# Side-chain replacements in a minibinder against carbon monoxide dehydrogenase

The target is carbon monoxide dehydrogenase from unclassified Chloroflexota.

Target sequence: MGRRRDSRSCRARGRRHRSDRGSPRQRRVQARDGRSVDRARAARGRVKLEHRVTVDAPRAKVWAVLMDLPVAARCVPGTHEVAADGGGVRGTLDVRVGPVKLALGGTVAIESRDEAAGTARLRADAEDRRIGGAVRALVDLSVTGDAPTELRIASDVAVLGRIGELGQALIARQADKVLAGFAECLRATVAAR

Starting binder sequence: PPPSPEELEEMIREMMRHMRIFFDILRDMLRRIPDEEERRRIMEEMLENFDEYMYEFFYGDDQ

Predicted structure:
């Protein structure tokens, strides 16, 4: 019942102020002519990203934390209810894509790995039953070097359902935030061991 | 500095597209929920989230 907030004043005029400027996504100019097309619309929910994280620690230590999926997953900002699940991990990730907040429940599993090469592929599958949206991701990890170790994360993320129509830029921005928090937590976790 | 008139028009057009998609999602969710109290709660939650997003879109410094 109600009103889960004192909603009557939810927009107190809200312009609370912490904001400031203004052209936050200038580069994301739209497709120009309306025929942009069904192909562009179909691709909007899928984005490929690459991130690199330098960790001042031995390669074996970084690798061990990465392959301990429950530990690594707890480094992802917004996760909760993380638990081991048959060699992988299950949990919930709170994330926002544009105007929509999601609580994605699902799993991450190691699809393949090669200890000698320092590479692994992870598969994540999750959904938000309230929104009706789903996310599928393939993540390729590669560790090189040794004290410092460089971790390369190549992600192929697909957002299914109407929420994917919000587009690549919003998805990428959210992924960048998640990976930055993960990197910071990963460095701290490795350093504490 | 503030956006030019042309940049502002583009931002408004983009926000209108996000709004349409948001309301399509909201409509689809509400059609699946038979309980009126639950529909009201979800609508209030999602509209609050949209308001926060819109403010951040026009006034946030989100790089």
């Amino acid at each position: 019942m109600g009103r889960r907030r004192d909603s009557r004043s939810c927009r107190a005029r809200g312009r609370r102020h912490r904001s400031d400027r203004g052209s936050p996504r200038q580069r994301r100019v739209q497709a120009r002519d309306g025929r942009s097309v069904d192909r562009a619309r179909a691709a909007r929910g899928r984005v490929k990203l690459e991130h690199r994280v330098t960790v001042d620690a031995p390669r074996a230590k970084v690798w061990a934390v990465l392959m301990d999926l429950p530990v690594a997953a707890r480094c992802v900002p917004g996760t909760h209810e993380v638990a081991a699940d048959g060699g992988g991990v299950r949990g919930t990730l709170d994330v926002r894509v544009g105007p929509v907040k999601l609580a994605l429940g699902g799993t991450v599993a190691i699809e393949s790995r090669d200890e000698a090469a320092g590479t692994a592929r992870l598969r994540a599958d999750a959904e938000d039953r309230r929104i009706g949206g789903a996310v599928r991701a393939l993540v390729d990890l590669s560790v090189t070097g040794d004290a410092p170790t460089e971790l390369r994360i190549a992600s192929d993320v697909a957002v299914l359902g109407r929420i994917g129509e919000l587009g690549q830029a919003l998805i990428a921005r959210q992924a960048d935030k998640v990976l930055a928090g993960f990197a910071e937590c990963l460095r701290a976790t490795v350093a504490a061991r | 500095p503030p956006p030019s008139p042309e940049e502002l028009e583009e931002m408004i057009r983009e926000m209108m597209r996000h709004m349409r998609i948001f309301f399509d999602i909201l409509r689809d969710m509400l059609r699946r929920i038979p309980d009126e109290e639950e529909r009201r709660r979800i609508m209030e939650e999602m509209l609050e989230n949209f308001d926060e997003y819109m403010y951040e879109f026009f006034y946030g410094d989100d790089q």

All structures here are computed, so every effect on binding is a prediction rather than a measurement.

## Gly60Tyr and Asp61Asn

Together, Gly60Tyr and Asp61Asn are predicted to weaken binding, so the starting design remains the running best. Both positions lie in the binder's C-terminal loop, and neither holds a steady contact with the target before or after. The binder shifts on the target, but the contacts do not explain the loss.

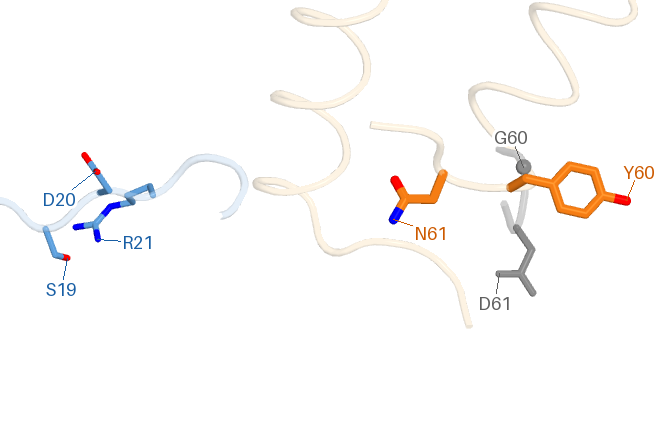
Gly60Tyr and Asp61Asn near target Ser19, Asp20 and Arg21, with old side chains in gray, new ones in orange and target residues in blue. Throughout, dashed lines are the polar contacts of just the one model drawn; the description keeps to bonds found in a majority of the models.

## Arg31Leu

Arg31Leu underperforms in silico and is dropped. Neither side chain at this site in the binder's first helix engages the target, although the pose shifts and binder His18 gains a hydrogen bond to the backbone of target Leu166. One possibility is that a position outside the interface suits a charged residue better than a hydrophobic one.

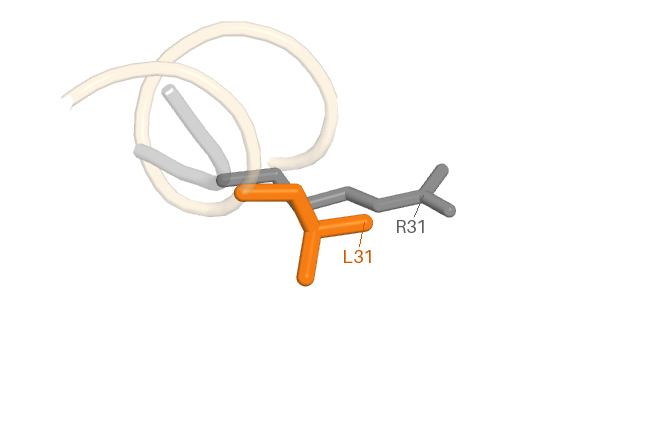
Arg31Leu, with the old binder laid onto the new pose and no target residue near enough to draw.

## Met46Gln and Tyr53Trp

With Met46Gln and Tyr53Trp, predicted binding is improved, and this variant becomes the running best. Both sit in the binder's second helix. Met46 rests against target Ile131, whereas Gln46 lies along target Lys101 and hydrogen-bonds to its backbone, a task well suited to an amide. Trp53 covers target Gly98 and Pro99 as the tyrosine does, but with a broader ring system. The binder also adopts a different pose, and neither replacement can be credited alone.

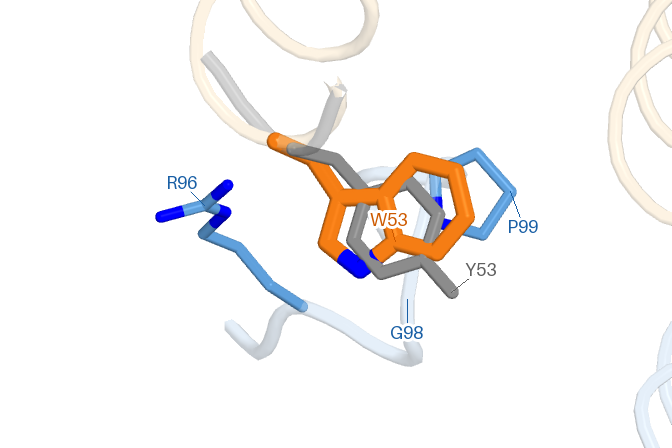
Tyr53Trp beside target Arg96, Gly98 and Pro99, with the old binder laid onto the new pose.

## Tyr55Phe and Asp61Pro

Tyr55Phe and Asp61Pro leave predicted binding essentially unchanged and are not kept. Position 55 in the second helix loses a hydroxyl, and position 61 in the loop becomes more rigid. The pose shifts, but neither position has a lasting target partner in either design, which fits the neutral result.

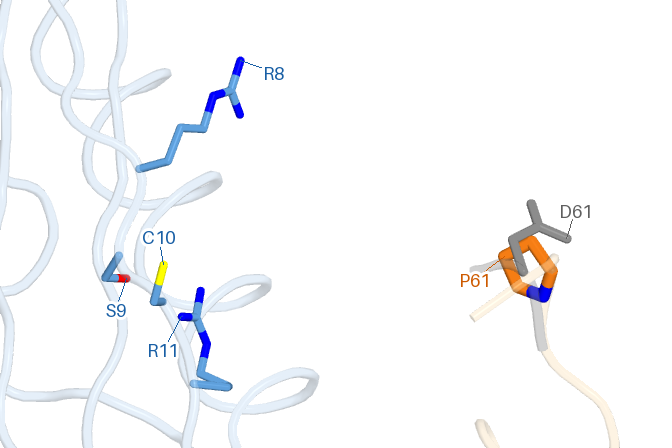
Asp61Pro near target Arg8, Ser9, Cys10 and Arg11.

## Glu10His and Ile25Arg

The pairing of Glu10His and Ile25Arg is predicted to weaken binding greatly and is discarded. Both are in the first helix, where position 10 makes no steady target contact. Ile25 nestles against target Arg162 and Ile163. Arg25 keeps those neighbors and adds packing and a backbone hydrogen bond with target Ile131, yet binder Asp28 loses its salt bridge to Arg162 and binder Arg32 its hydrogen bond to Ile131. A positive charge beside Arg162 plausibly costs more than the new contacts return.

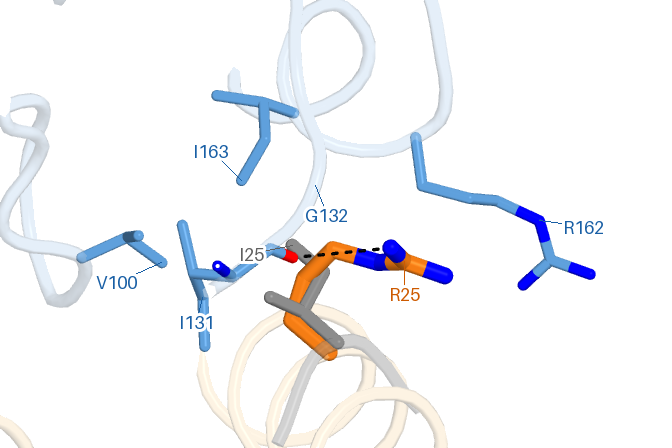
Ile25Arg among target Val100, Ile131, Gly132, Arg162 and Ile163.

## Arg17Pro and Phe50Ile

Predicted binding is reduced by Arg17Pro with Phe50Ile, so the running best stands. In the first helix, Arg17 hydrogen-bonds to the backbone of target Glu165 and Leu166. Proline loses these bonds and also tends to disrupt helices. In the second helix, Ile50 still meets target Pro99, as Phe50 does. The proline is the more obvious suspect, though the two effects are not separated.

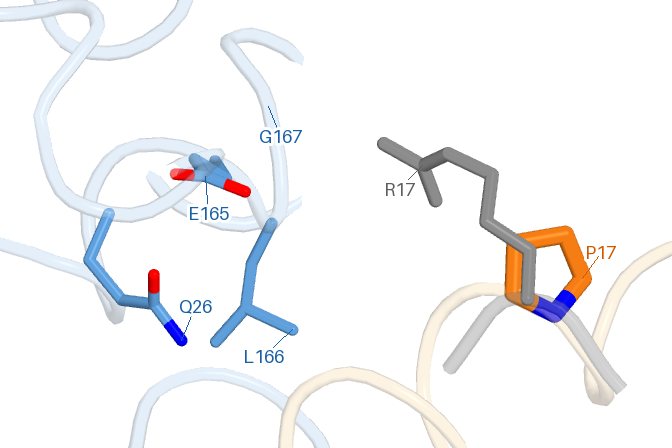
Arg17Pro near target Gln26, Glu165, Leu166 and Gly167.

## Asp61Tyr

Asp61Tyr performs about as well as the running best in silico and is not carried forward. The pose shifts, but tyrosine, like aspartate, finds no stable partner from this loop position. An aromatic ring seems to offer little without a surface to lie against.

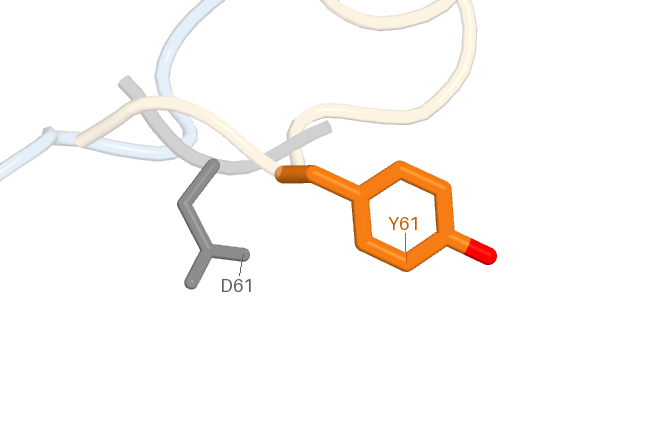
Asp61Tyr, with the old binder laid onto the new pose and no target residue within drawing distance.

## Asn49Ala and Phe50Ala

The variant carrying Asn49Ala and Phe50Ala outperforms the running best in silico and takes its place. In the second helix, Asn49 touches target Arg96 and Lys101 and hydrogen-bonds to Arg96 and the backbone of target Pro99. Ala49 retains only the Lys101 contact, while Ala50 stays against Pro99.

As the pose shifts, binder Met19, Phe22 and Trp53 gain contacts with target Pro99, Val100 and Arg96, respectively, although binder Arg17 loses its bond to target Glu165. Small, helix-favoring alanines may let the target's Pro99 loop settle closer to both helices, outweighing the lost hydrogen bonds.

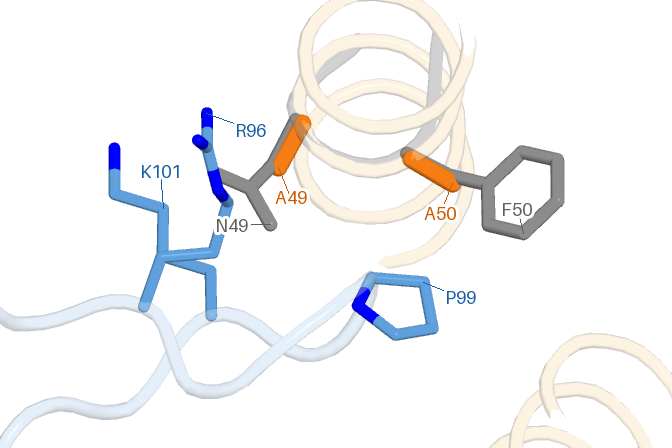
Asn49Ala and Phe50Ala beside target Arg96, Pro99 and Lys101, with the old binder laid onto the new pose.

## Phe22Ile

On its own, Phe22Ile sharply reduces predicted binding and is rejected. From the first helix, Phe22 spans target Pro99 and Val100, while isoleucine reaches only Val100. Binder Met19, Met29 and Glu45 also lose their packing against target Pro99, Ile131 and Lys101, respectively, and gains around target Glu165 and Leu166 do not compensate. Both side chains are hydrophobic, so the ring's reach and flat shape probably make the difference.

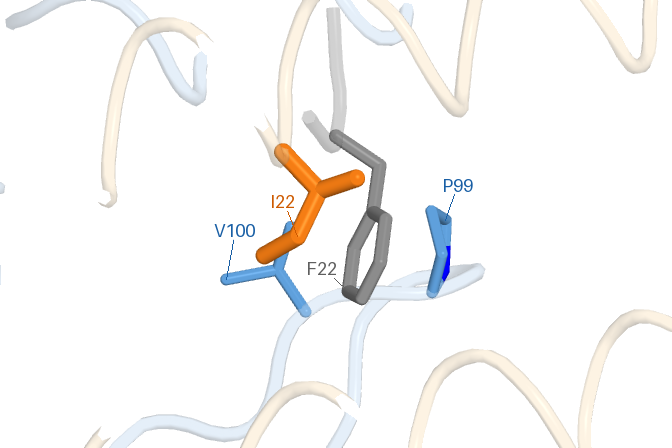
Phe22Ile next to target Pro99 and Val100.

## Asp24Asn and Met29Phe

Asp24Asn combined with Met29Phe underperforms in silico, and neither is kept. Asp24, in the first helix, forms a salt bridge with target Arg162, which the neutral asparagine only grazes. Farther along that helix, Phe29 contacts target Arg130 and Ile131 just as methionine does. The lost charge pairing could explain the result, as could a rigid ring fitting less well in the shifted pose.

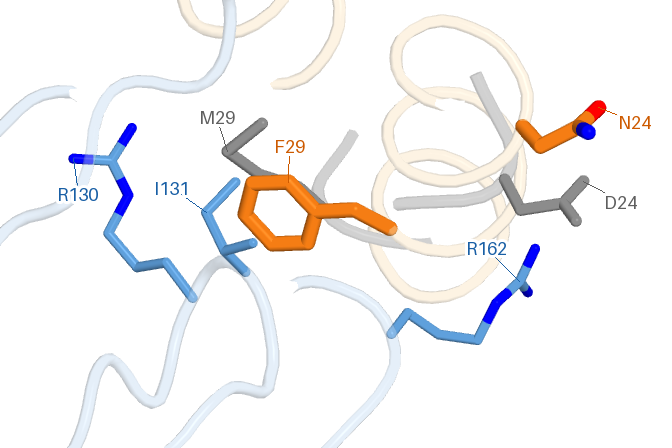
Met29Phe and Asp24Asn with target Arg130, Ile131 and Arg162.

## Met11Gln and Ala50Val

Met11Gln and Ala50Val are predicted to weaken binding and are set aside. Position 11, in the first helix, has no steady target contact either way. Val50 still touches target Pro99, but despite some gains elsewhere, binder Met19, Met29 and Trp53 lose contact with target Pro99, Ile131 and Arg96, respectively. Valine is bulkier than alanine and less comfortable in a helix, so it may undo some of the close fit.

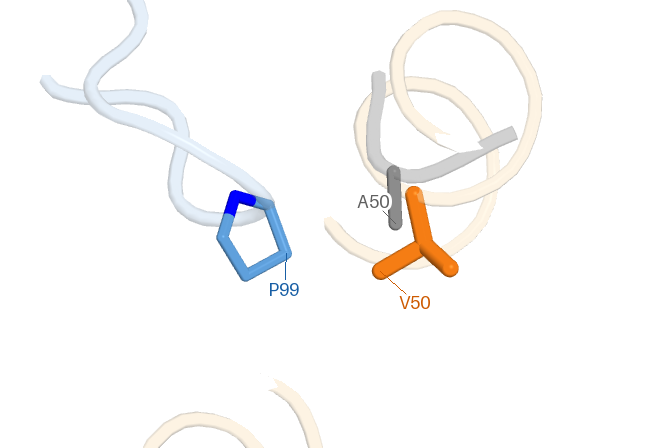
Ala50Val against target Pro99.

## His18Ile

His18Ile is predicted to strengthen binding and joins the running best. In the first helix, histidine contacts target Leu170, whereas isoleucine reaches both Leu170 and target Pro99. Neighboring binder Arg17 also gains hydrogen bonds to the backbone of target Glu165 and Leu166. This single replacement earns the credit, most likely because a nonpolar side chain suits the space between a proline and a leucine better than a polar ring does.

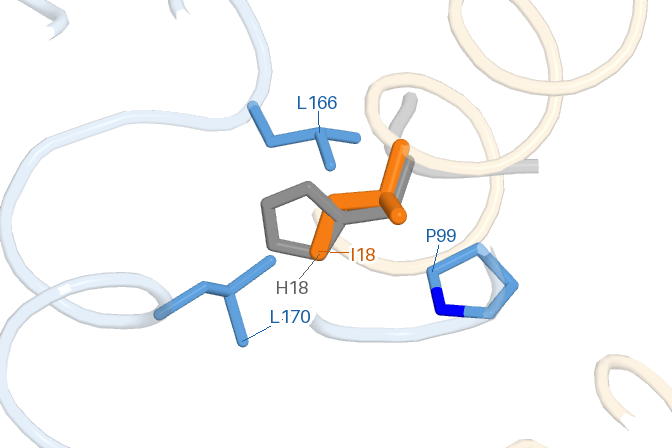
His18Ile among target Pro99, Leu166 and Leu170.

## Ile25Arg and Gln46Ile

With Ile25Arg and Gln46Ile, predicted binding is greatly reduced, and the running best holds. Beforehand, Ile25 sits against target Ile131, Arg162 and Ile163, and Gln46 hydrogen-bonds to the backbone of target Lys101. The variant cannot be placed reliably on the target, so its contacts are unknown. An isoleucine side chain cannot make that hydrogen bond, but another large loss involving Arg25 suggests that the charge is at least partly responsible.

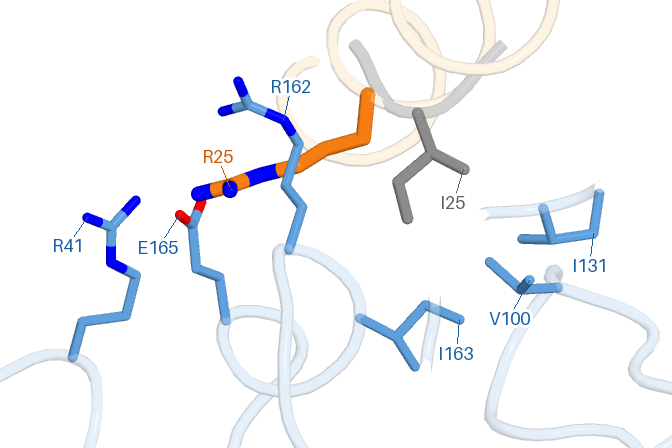
Ile25Arg, with the variant laid onto the earlier design's pose, near target Val100, Ile131, Arg162 and Ile163.

## Met16Arg and Glu52Thr

Predicted binding is about the same after Met16Arg and Glu52Thr, so neither is adopted. Position 16, in the first helix, engages the target in neither form. In the second helix, Glu52 forms a salt bridge with target Arg96, which the shorter threonine merely brushes. Meanwhile, binder Asp62 gains a salt bridge to target Arg173. The changes may cancel, or both bridges may contribute little.

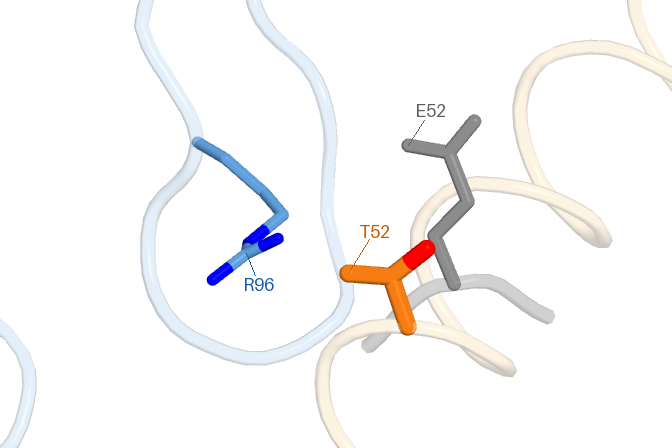
Glu52Thr beside target Arg96.

## Ile21Val

Ile21Val makes no appreciable difference to predicted binding, and isoleucine stays. Both residues lean from the first helix onto target Glu165 and Leu166. Valine is one carbon smaller but similarly branched and nonpolar, which appears sufficient for this patch.

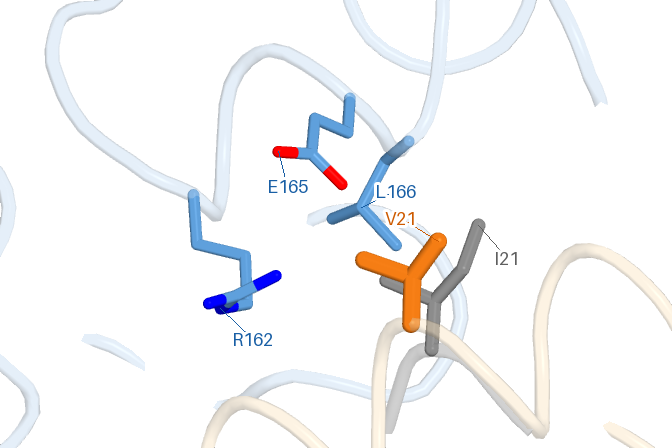
Ile21Val near target Arg162, Glu165 and Leu166.

## Arg17Gln and Trp53Gln

The variant with Arg17Gln and Trp53Gln underperforms by a wide margin in silico and is dropped. Gln17 loses the arginine's hydrogen bonds to the backbone of target Glu165 and Leu166. Gln53 still touches target Gly98 and Pro99 and adds a hydrogen bond to target Arg96, but lacks tryptophan's broad face. Binder Met19 also parts from Pro99, and binder Arg32 from the backbone of target Arg130. Both replacements could plausibly loosen the interface, and their shares are unknown.

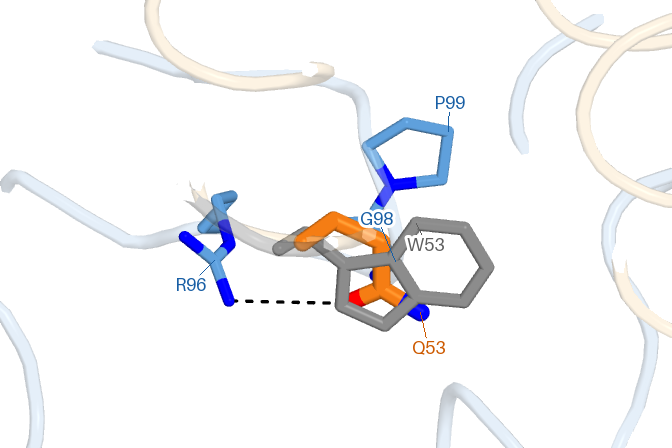
Trp53Gln beside target Arg96, Gly98 and Pro99, with the old binder laid onto the new pose.

## Asp28Glu

Asp28Glu leaves predicted binding roughly level and is not retained. Although the charge is preserved, the longer side chain at this first-helix position loses the salt bridge to target Arg162. Binder Arg32 also gives up its hydrogen bond to target Arg130, while binder Ile25 gains contact with target Val100. The bridge seems dispensable here, perhaps because the new packing offsets it.

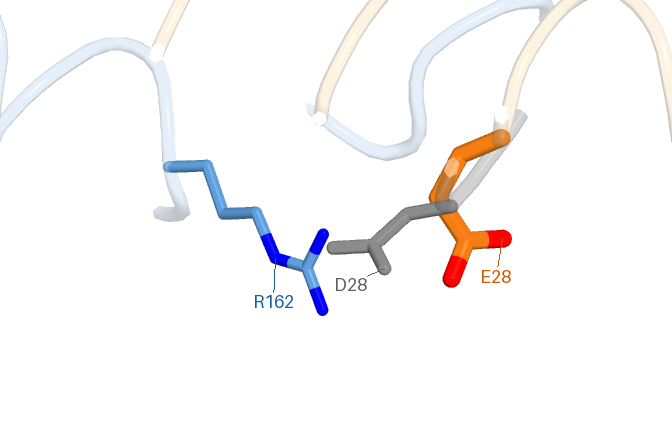
Asp28Glu near target Arg162.

## Asp28Glu and Asp51Met

When Asp28Glu comes with Asp51Met, predicted binding is again effectively unchanged, and neither is kept. Glu28 trades the bridge to target Arg162 for glancing contact with target Arg130 and Ile131, and binder Ile25 and Arg32 respond as before. Position 51, in the second helix, has no steady target partner with either residue, and comparison with the previous variant suggests that methionine adds little.

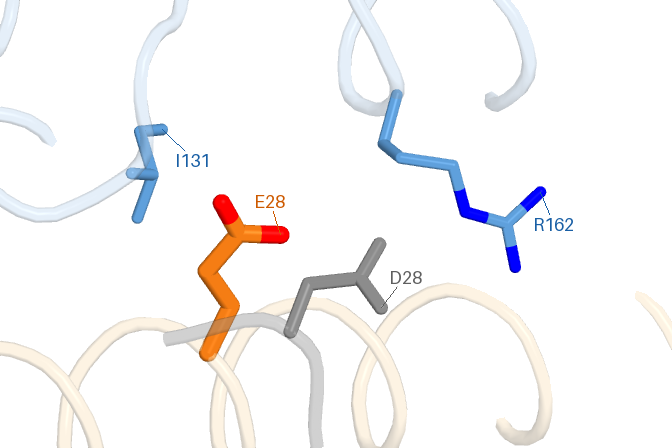
Asp28Glu near target Ile131 and Arg162.

## The final design

The overall best carries His18Ile, Met46Gln, Asn49Ala, Phe50Ala and Tyr53Trp. It far outperforms the starting design in silico, and its interface is predicted with confidence.

Final binder sequence: PPPSPEELEEMIREMMRIMRIFFDILRDMLRRIPDEEERRRIMEEQLEAADEWMYEFFYGDDQ

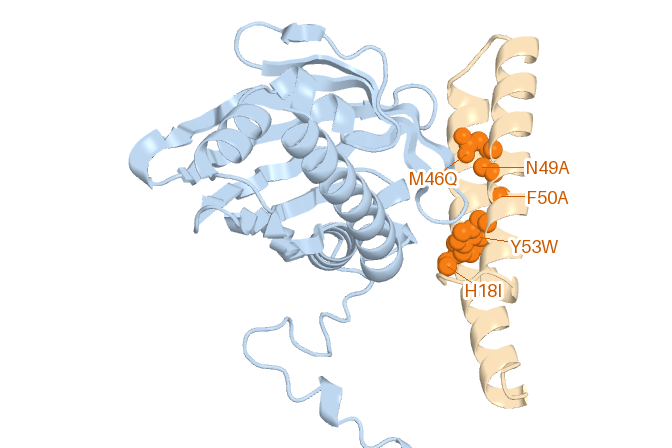
The whole final complex, with the target in pale blue, the binder in pale orange and side chains that differ from the start as orange spheres.

## What this target wants from a binder

The predictions favor a close, nonpolar fit around target Pro99. The clearest evidence comes from single replacements, which support isoleucine over histidine at binder position 18 and phenylalanine over isoleucine at 22. Paired replacements suggest small residues at binder positions 49 and 50, a broad aromatic ring at 53, and a glutamine at 46 that can bond to the backbone of target Lys101.

Along the binder's first helix, the models favor Arg17 for reaching the backbone of target Glu165 and Leu166, isoleucine or valine at 21, and a nonpolar residue at 25. Acidic binder residues complement target Arg96 and Arg162, although the salt bridges from positions 28 and 52 can be lost with little predicted cost.

The predictions argue against arginine at binder position 25 and against losing the ring at 22. More tentatively, they disfavor proline or glutamine at 17, branched residues at 50 and glutamine at 53. Replacements confined to positions without steady target contacts bring no predicted gain, and an added hydrogen bond does not by itself signal a better design.